Target, the CRP-like cAMP-binding protein of Salinibacter ruber (possibly a single domain of it): MTERLARYLVEQVPTVLDNPPTVLTVELDIPKSVLAAELGTVPETLSRALRTLQDKDLIRTEDADIVLTDVRGLRHLVDSA

Starting design, an 84-residue minibinder: SSNLSPERRAELAAQMREVFVEMRREWLRRYYGKTEEELEESDRENEREGAFDADLAPVYLWIFPDLNEELFERFKRIYERYRQ

Folding the sequences together gives this model.
């Protein structure tokens, strides 16, 4: 699940950017309660995946948004899965 | 240090777990169309597997504000006591 969440977040990065910023705020286009269903999981599993990425300093949650605090780290995690 | 005895902390975690179970049932009903029987089985599996983690409460609060305002506020009040 952690890798699937990371892939979803990386897919939200604008493709027009060849060198995306290290830190990027992603505005979710779906309600947060829908995110678990969108990823084919349940809230408690999504919660653990979110915590794992936060503990790795790859993301931070803010109000309605997710801040990617290390876009390259997220891409590396996705590519090494 | 904490204002909470281990017994009080466990009591507050149990209260949060009860509210979390209700939020989880509402979520499963809404997004997976679970029947009452399926919800009861899901509750038993959640209890056996220990899926609720009181230390994830900030993440639960981030996920759930759209589902049920009363349950959210009740969970939040218990969490504020728990985090002391």
């Amino acid at each position: 699940m952690t890798e699937r969440l990371a892939r979803y977040l990386v897919e939200q990065v604008p493709t027009v950017l060849d060198n995306p910023p290290t830190v990027l705020t992603v505005e979710l286009d779906i309600p947060k309660s829908v995110l678990a269903a969108e990823l084919g999981t349940v809230p408690e599993t999504l919660s653990r995946a979110l915590r794992t990425l936060q503990d790795k300093d790859l993301i931070r949650t803010e109000d309605a948004d997710i801040v990617l605090t290390d876009v390259r780290g997220l891409r590396h995690l996705v590519d090494s899965a | 240090s904490s204002n909470l005895s281990p017994e009080r902390r466990a009591e507050l975690a149990a209260q949060m777990r009860e509210v979390f179970v209700e939020m989880r049932r509402e979520w499963l009903r809404r997004y997976y169309g679970k029947t009452e029987e399926e919800l009861e089985e899901s509750d038993r599996e959640n209890e056996r597997e220990g899926a609720f983690d009181a230390d994830l409460a900030p993440v639960y609060l981030w996920i759930f504000p759209d589902l049920n305002e009363e349950l959210f506020e009740r969970f939040k009040r218990i969490y504020e006591r728990y985090r002391q």

The site centres on two helical stretches of the target, K32 to A37 and P43 to Q54, together with nearby loop and strand residues such as L28, T61 and I66. It mixes hydrophobic surface with charged side chains, including K32, E44, R48 and R51. The binder meets it with three helices and their adjoining loops. All structures and binding effects here are inferred by computation, and none has been measured.

## Design 1: R24N

R24, in the binder's first helix, lies against target E44 and forms a salt bridge with it. If R24N is introduced, binding is predicted to be weaker than in the starting design.

The mutant cannot be placed on the target with confidence, so its contacts are unknown. Asparagine may be too short to bridge the gap to E44. R24 stays.

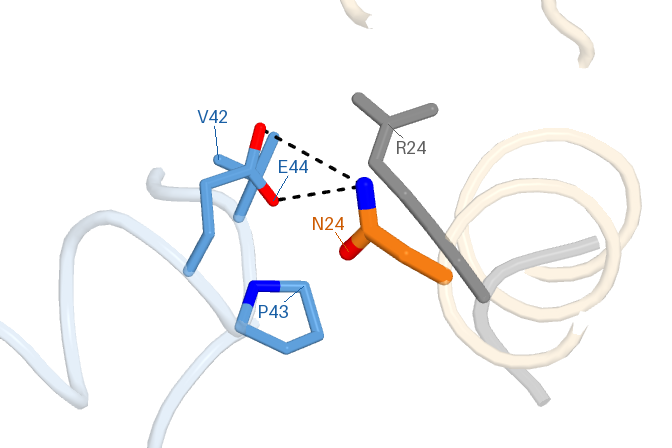
R24N beside target V42, P43 and E44, with the old side chain in gray, the new one in orange and target residues in blue. Throughout, dashed lines are the polar contacts of just the one model drawn; only those that persist from model to model count as bonds in the text.

## Design 2: R24E

R24E reverses the charge of the binder residue that pairs with target E44. The prediction is that it makes the binder hold the target about as well as before.

E24 hydrogen-bonds to the backbone of E44. Binder F20 also settles against E44, while binder N46 loses its hydrogen bond to it. Taken with R24N, this suggests that reach matters more here than positive charge. The mutation is not kept.

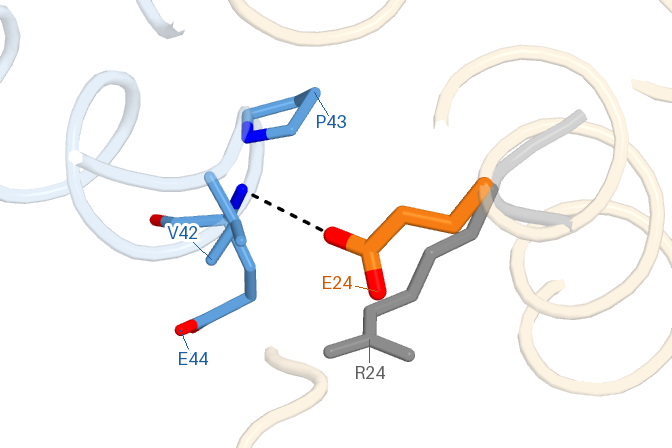
R24E near target V42, P43 and E44.

## Design 3: P65E

P65, in the binder's third helix, only grazes target K32. With P65E in place, predicted binding rises sharply.

E65 forms a salt bridge with K32. Binder W62 now reaches target L35, and binder D66 meets target P31 and hydrogen-bonds to the K32 backbone, although binder A51 loses its backbone hydrogen bond to target R48. The charge pair probably helps, and removing a rigid proline may let the neighbours sit closer. This becomes the best design so far.

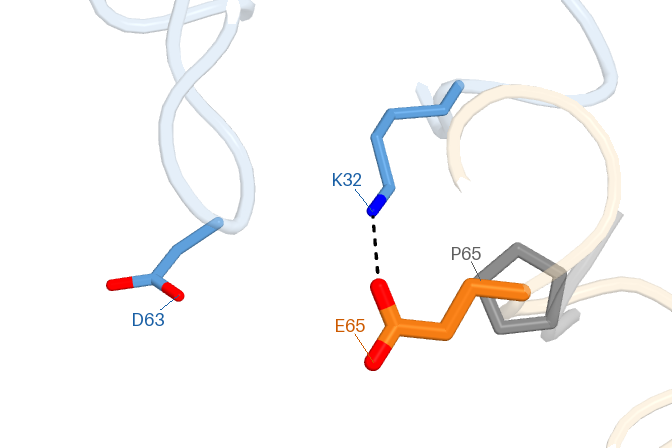
P65E with target K32 and D63.

## Design 4: I63N

Binder I63, in the third helix, rests against target L46, S47 and L50 and shares a backbone-to-backbone hydrogen bond with target S33. Bearing I63N, the binder is expected to bind with roughly unchanged strength.

N63 trades those contacts for a hydrogen bond to S47, and binder L67 comes away from S33. The polar contact may offset the lost hydrophobic ones, since serine at the edge of this patch offers a hydroxyl partner. I63 is retained.

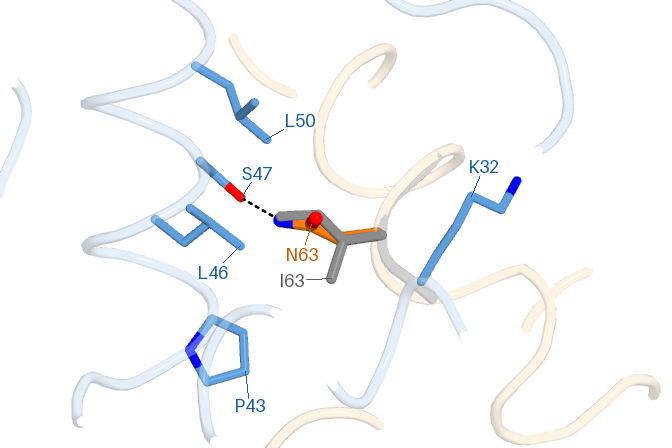
I63N among target K32, P43, L46, S47 and L50.

## Design 5: P58D

P58, early in the binder's third helix, makes only faint contact with target R51. If P58D is introduced, binding is predicted to improve.

D58 forms a salt bridge with R51, while binder N46 loses its hydrogen bond to target E44. As at binder position 65, an acid replaces a proline beside a basic target residue, and the charge pair is the likely benefit. The best design so far now carries P65E and P58D.

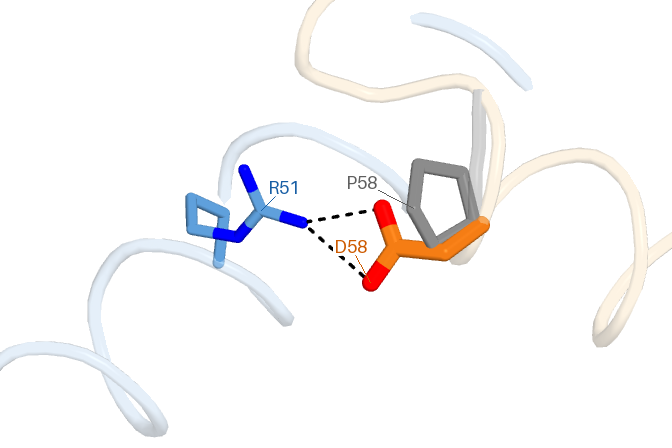
P58D next to target R51.

## Design 6: D55M

D55 sits in the loop before the binder's third helix and hydrogen-bonds through its backbone to target R51. According to the prediction, D55M makes the binder bind far worse.

No reliable bound arrangement emerges for this mutant. Because the original contact uses the backbone, methionine may act indirectly, by altering the shape of the loop or crowding it. D55 stays.

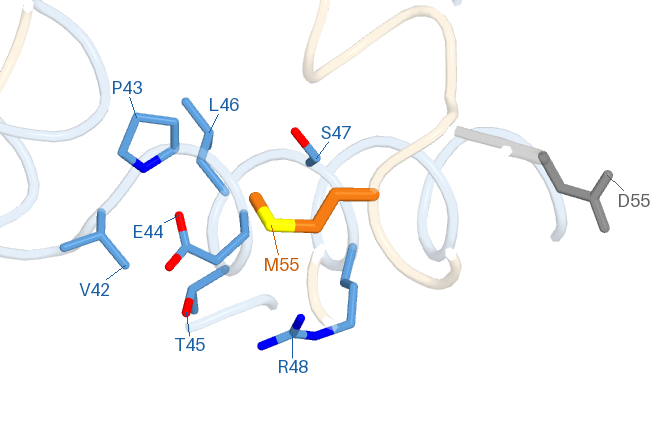
D55M, laid onto the earlier design's pose, with target residues V42 to R48.

## Design 7: V59A

V59, in the binder's third helix, nestles against target S47 and L50. With V59A in place, computed binding falls.

A59 still touches S47 but no longer reaches L50. Binder N46 regains its hydrogen bond to target E44 and binder I63 picks up target P43, yet these apparently do not make up for leaving the leucine less covered. V59 stays.

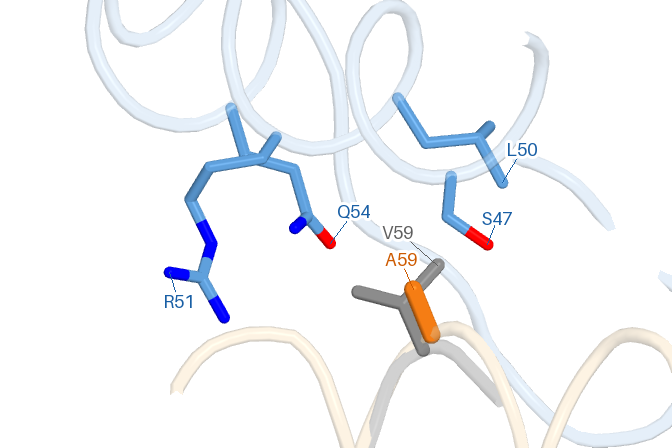
V59A facing target S47, L50, R51 and Q54.

## Design 8: F20I

F20, in the binder's first helix, just brushes target E44. Bearing F20I, the binder is predicted to bind much less strongly.

I20 is likewise only marginally in contact with E44. Binder Y60 moves against E44, and binder W62 loses target L35. The direct contacts of position 20 do not explain so large a drop, so the ring may instead support the binder's own structure. The mutation is dropped.

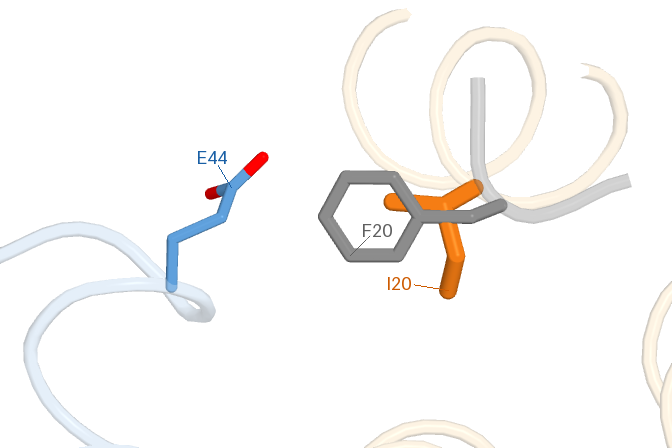
F20I near target E44.

## Design 9: N46L

In the best design so far, N46 of the binder's second helix hardly reaches target E44. If N46L is introduced, binding is expected to strengthen.

Binder L46 lies against E44, while binder Y32 loses its hydrogen bond to the backbone of target T41. Glutamate has a nonpolar stem beneath its charged tip, and leucine may cover this more steadily than asparagine could hold a hydrogen bond. N46L joins P65E and P58D in the best design so far.

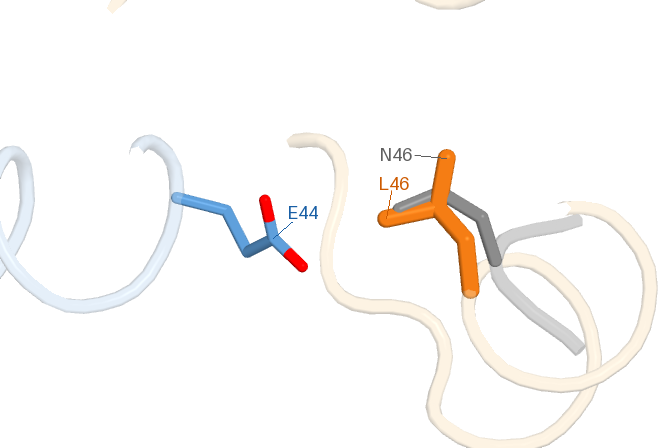
N46L beside target E44.

## Design 10: D55G

D55G removes the side chain of the binder loop residue whose backbone hydrogen-bonds to target R51. The calculation indicates that it leaves the binder binding about as well as before.

G55 keeps the backbone hydrogen bond, so the acidic group seems dispensable. Aspartate and glycine both suit tight turns better than methionine does, which could account for both results at this position. The mutation is not carried forward.

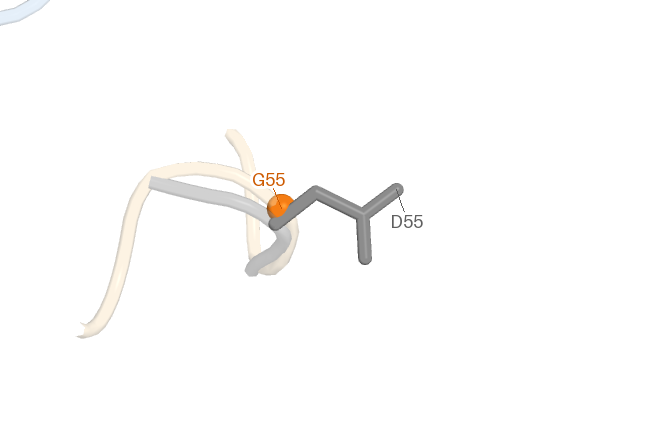
D55G, with no target residue close enough to be drawn.

## Design 11: W62K

Binder W62, in the third helix, is surrounded by target L28, K32, L35, L50, T61 and I66. Its backbone hydrogen-bonds to target K32, and it also bonds to the backbone of target D63. With W62K in place, predicted binding falls steeply.

K62 retains only the contact with T61. Other contacts shuffle, with binder Y31, for instance, leaving target S33 as binder I63 moves against it. A slender, charged lysine probably cannot fill a largely hydrophobic pocket that suits the broad indole ring. W62 stays.

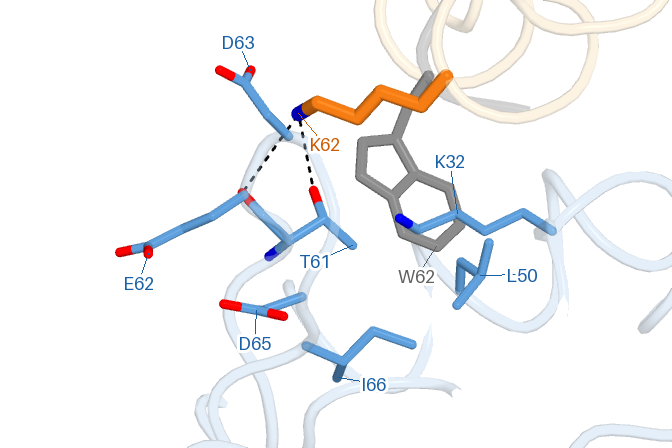
W62K with target K32, L50, T61, D63 and I66.

## Design 12: Y60S

Y60, in the binder's third helix, leans on target S47. Bearing Y60S, the binder is modelled as binding far less strongly.

S60 scarcely reaches S47, and a regained backbone hydrogen bond from binder A51 to target R48 does not compensate. The drop is large for the contact lost, which suggests that the tyrosine also fills space between the binder's helices. Y60 stays.

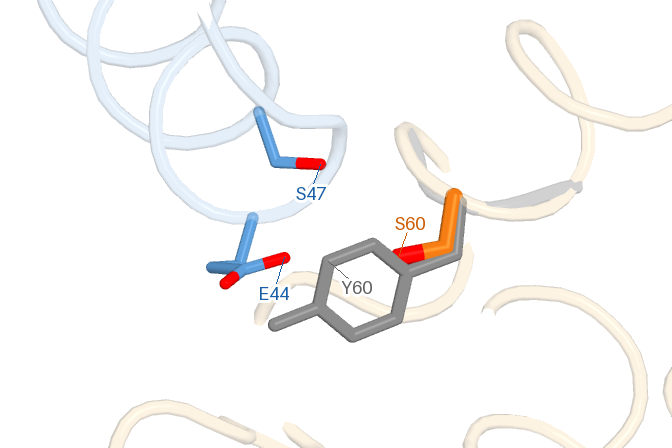
Y60S near target E44 and S47.

## Design 13: F20L

F20L puts leucine in place of the binder phenylalanine that skims target E44. If it is introduced, binding is predicted to weaken greatly.

L20 has no lasting contact with the target. Binder L46 and A51 both lose E44, and binder W62 again loses target L35. Hydrophobicity alone seems insufficient here, and the size or flat shape of the ring may keep other interface residues aligned. The mutation is dropped.

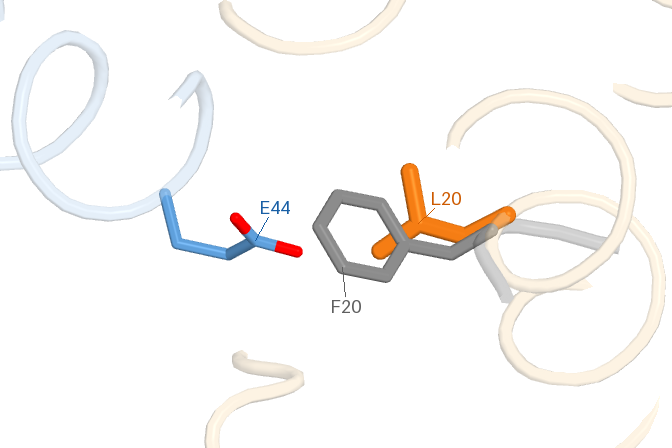
F20L and target E44.

## Design 14: F20Q

F20Q places a polar amide at the same binder position, where phenylalanine makes only glancing contact with target E44. In the prediction, it makes the binder bind much worse.

Q20 and binder Y60 both hydrogen-bond to E44, and Y60 also rests against it. However, binder A51 loses E44, W62 loses target L35, and D66 loses target P31. Every replacement tried for F20 separates W62 from L35, which supports a structural role that new hydrogen bonds cannot replace. F20 stays.

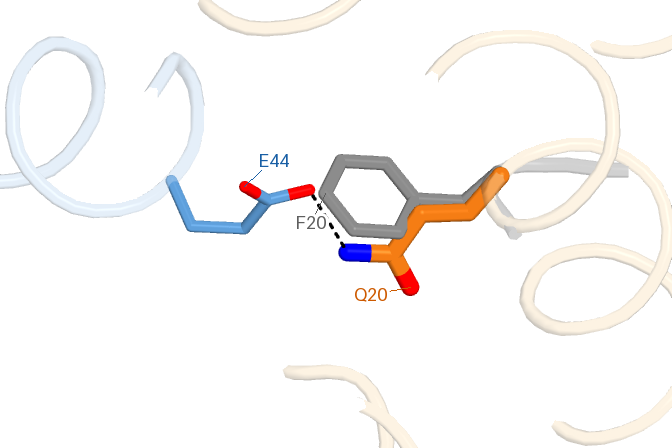
F20Q beside target E44.

## Design 15: V59Q

V59Q lengthens the binder side chain that sits against target S47 and L50, and makes it polar. With it in place, expected binding falls.

Q59 keeps S47 and hydrogen-bonds to target Q54, but gives up L50, amid smaller shifts around binder A51 and I63. Alanine also loses L50, so hydrophobic contact with that leucine is the likely value of valine. V59 is retained.

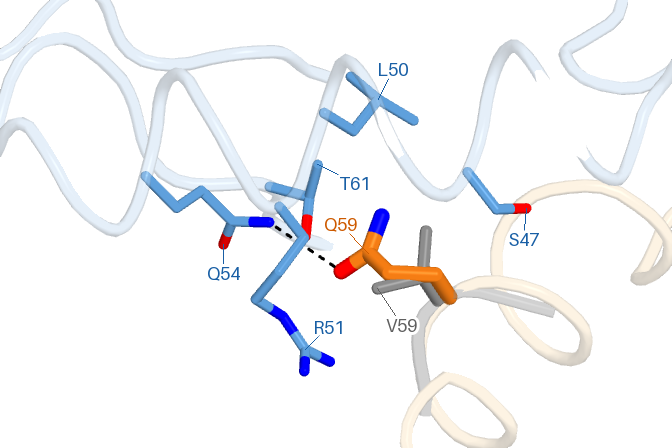
V59Q among target S47, L50, R51, Q54 and T61.

## Design 16: L67D

L67, in the loop after the binder's third helix, touches target S33. Bearing L67D, the binder is predicted to bind with about the same strength.

D67 hydrogen-bonds to S33. Binder Y31 loses its hold on that serine and binder A51 leaves target E44, while binder I63 moves against S33 and binder Y32 regains its bond to the target T41 backbone. The gains and losses appear to cancel, and the mutation is not kept.

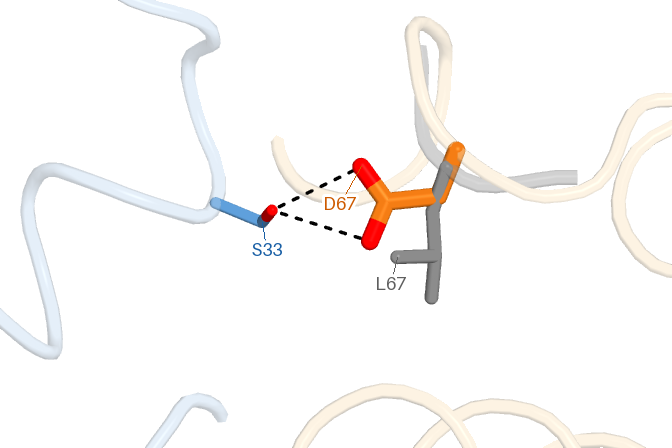
L67D next to target S33.

## The resulting binder

The best design overall carries P65E, P58D and N46L: SSNLSPERRAELAAQMREVFVEMRREWLRRYYGKTEEELEESDRELEREGAFDADLADVYLWIFEDLNEELFERFKRIYERYRQ

It is predicted to bind far better than the starting design, and its interface is modelled with confidence.

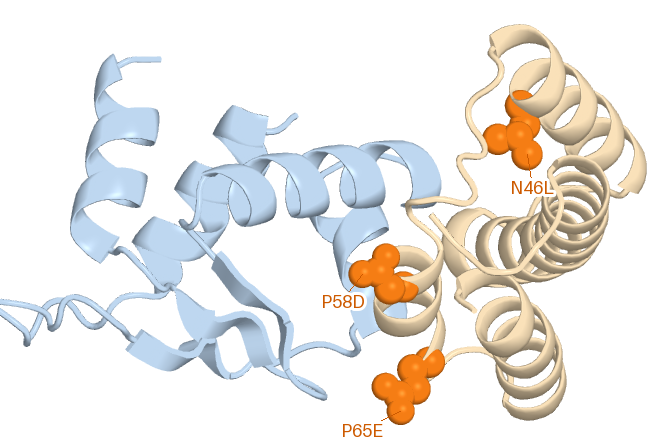
The whole final complex, with the target in pale blue, the binder in pale orange and the side chains that differ from the start as orange spheres.

## What the target wants

The predictions favor a hydrophobic centre with acidic residues at its edges. On the binder, that means tryptophan at 62 for the pocket around target L28, L35, L50 and I66, and valine at 59 to cover target L50. Acids at binder 65 and 58 pair with target K32 and R51. Target E44 is best met by leucine at binder 46 and a long side chain, arginine or glutamate, at 24. Binder W27 and Y31 cover the target surface around S33 and V34, though neither is tested by mutation.

The predictions also favor keeping the aromatic rings of binder F20 and Y60, despite their modest direct contact. Binder positions 63 and 67 accept asparagine and aspartate, respectively, which hydrogen-bond to target serines, and position 55 accepts aspartate or glycine. The binder changes to avoid are non-aromatic residues at 20, 60 or 62, asparagine at 24, methionine at 55, and any replacement at 59 that gives up target L50, even in exchange for a hydrogen bond.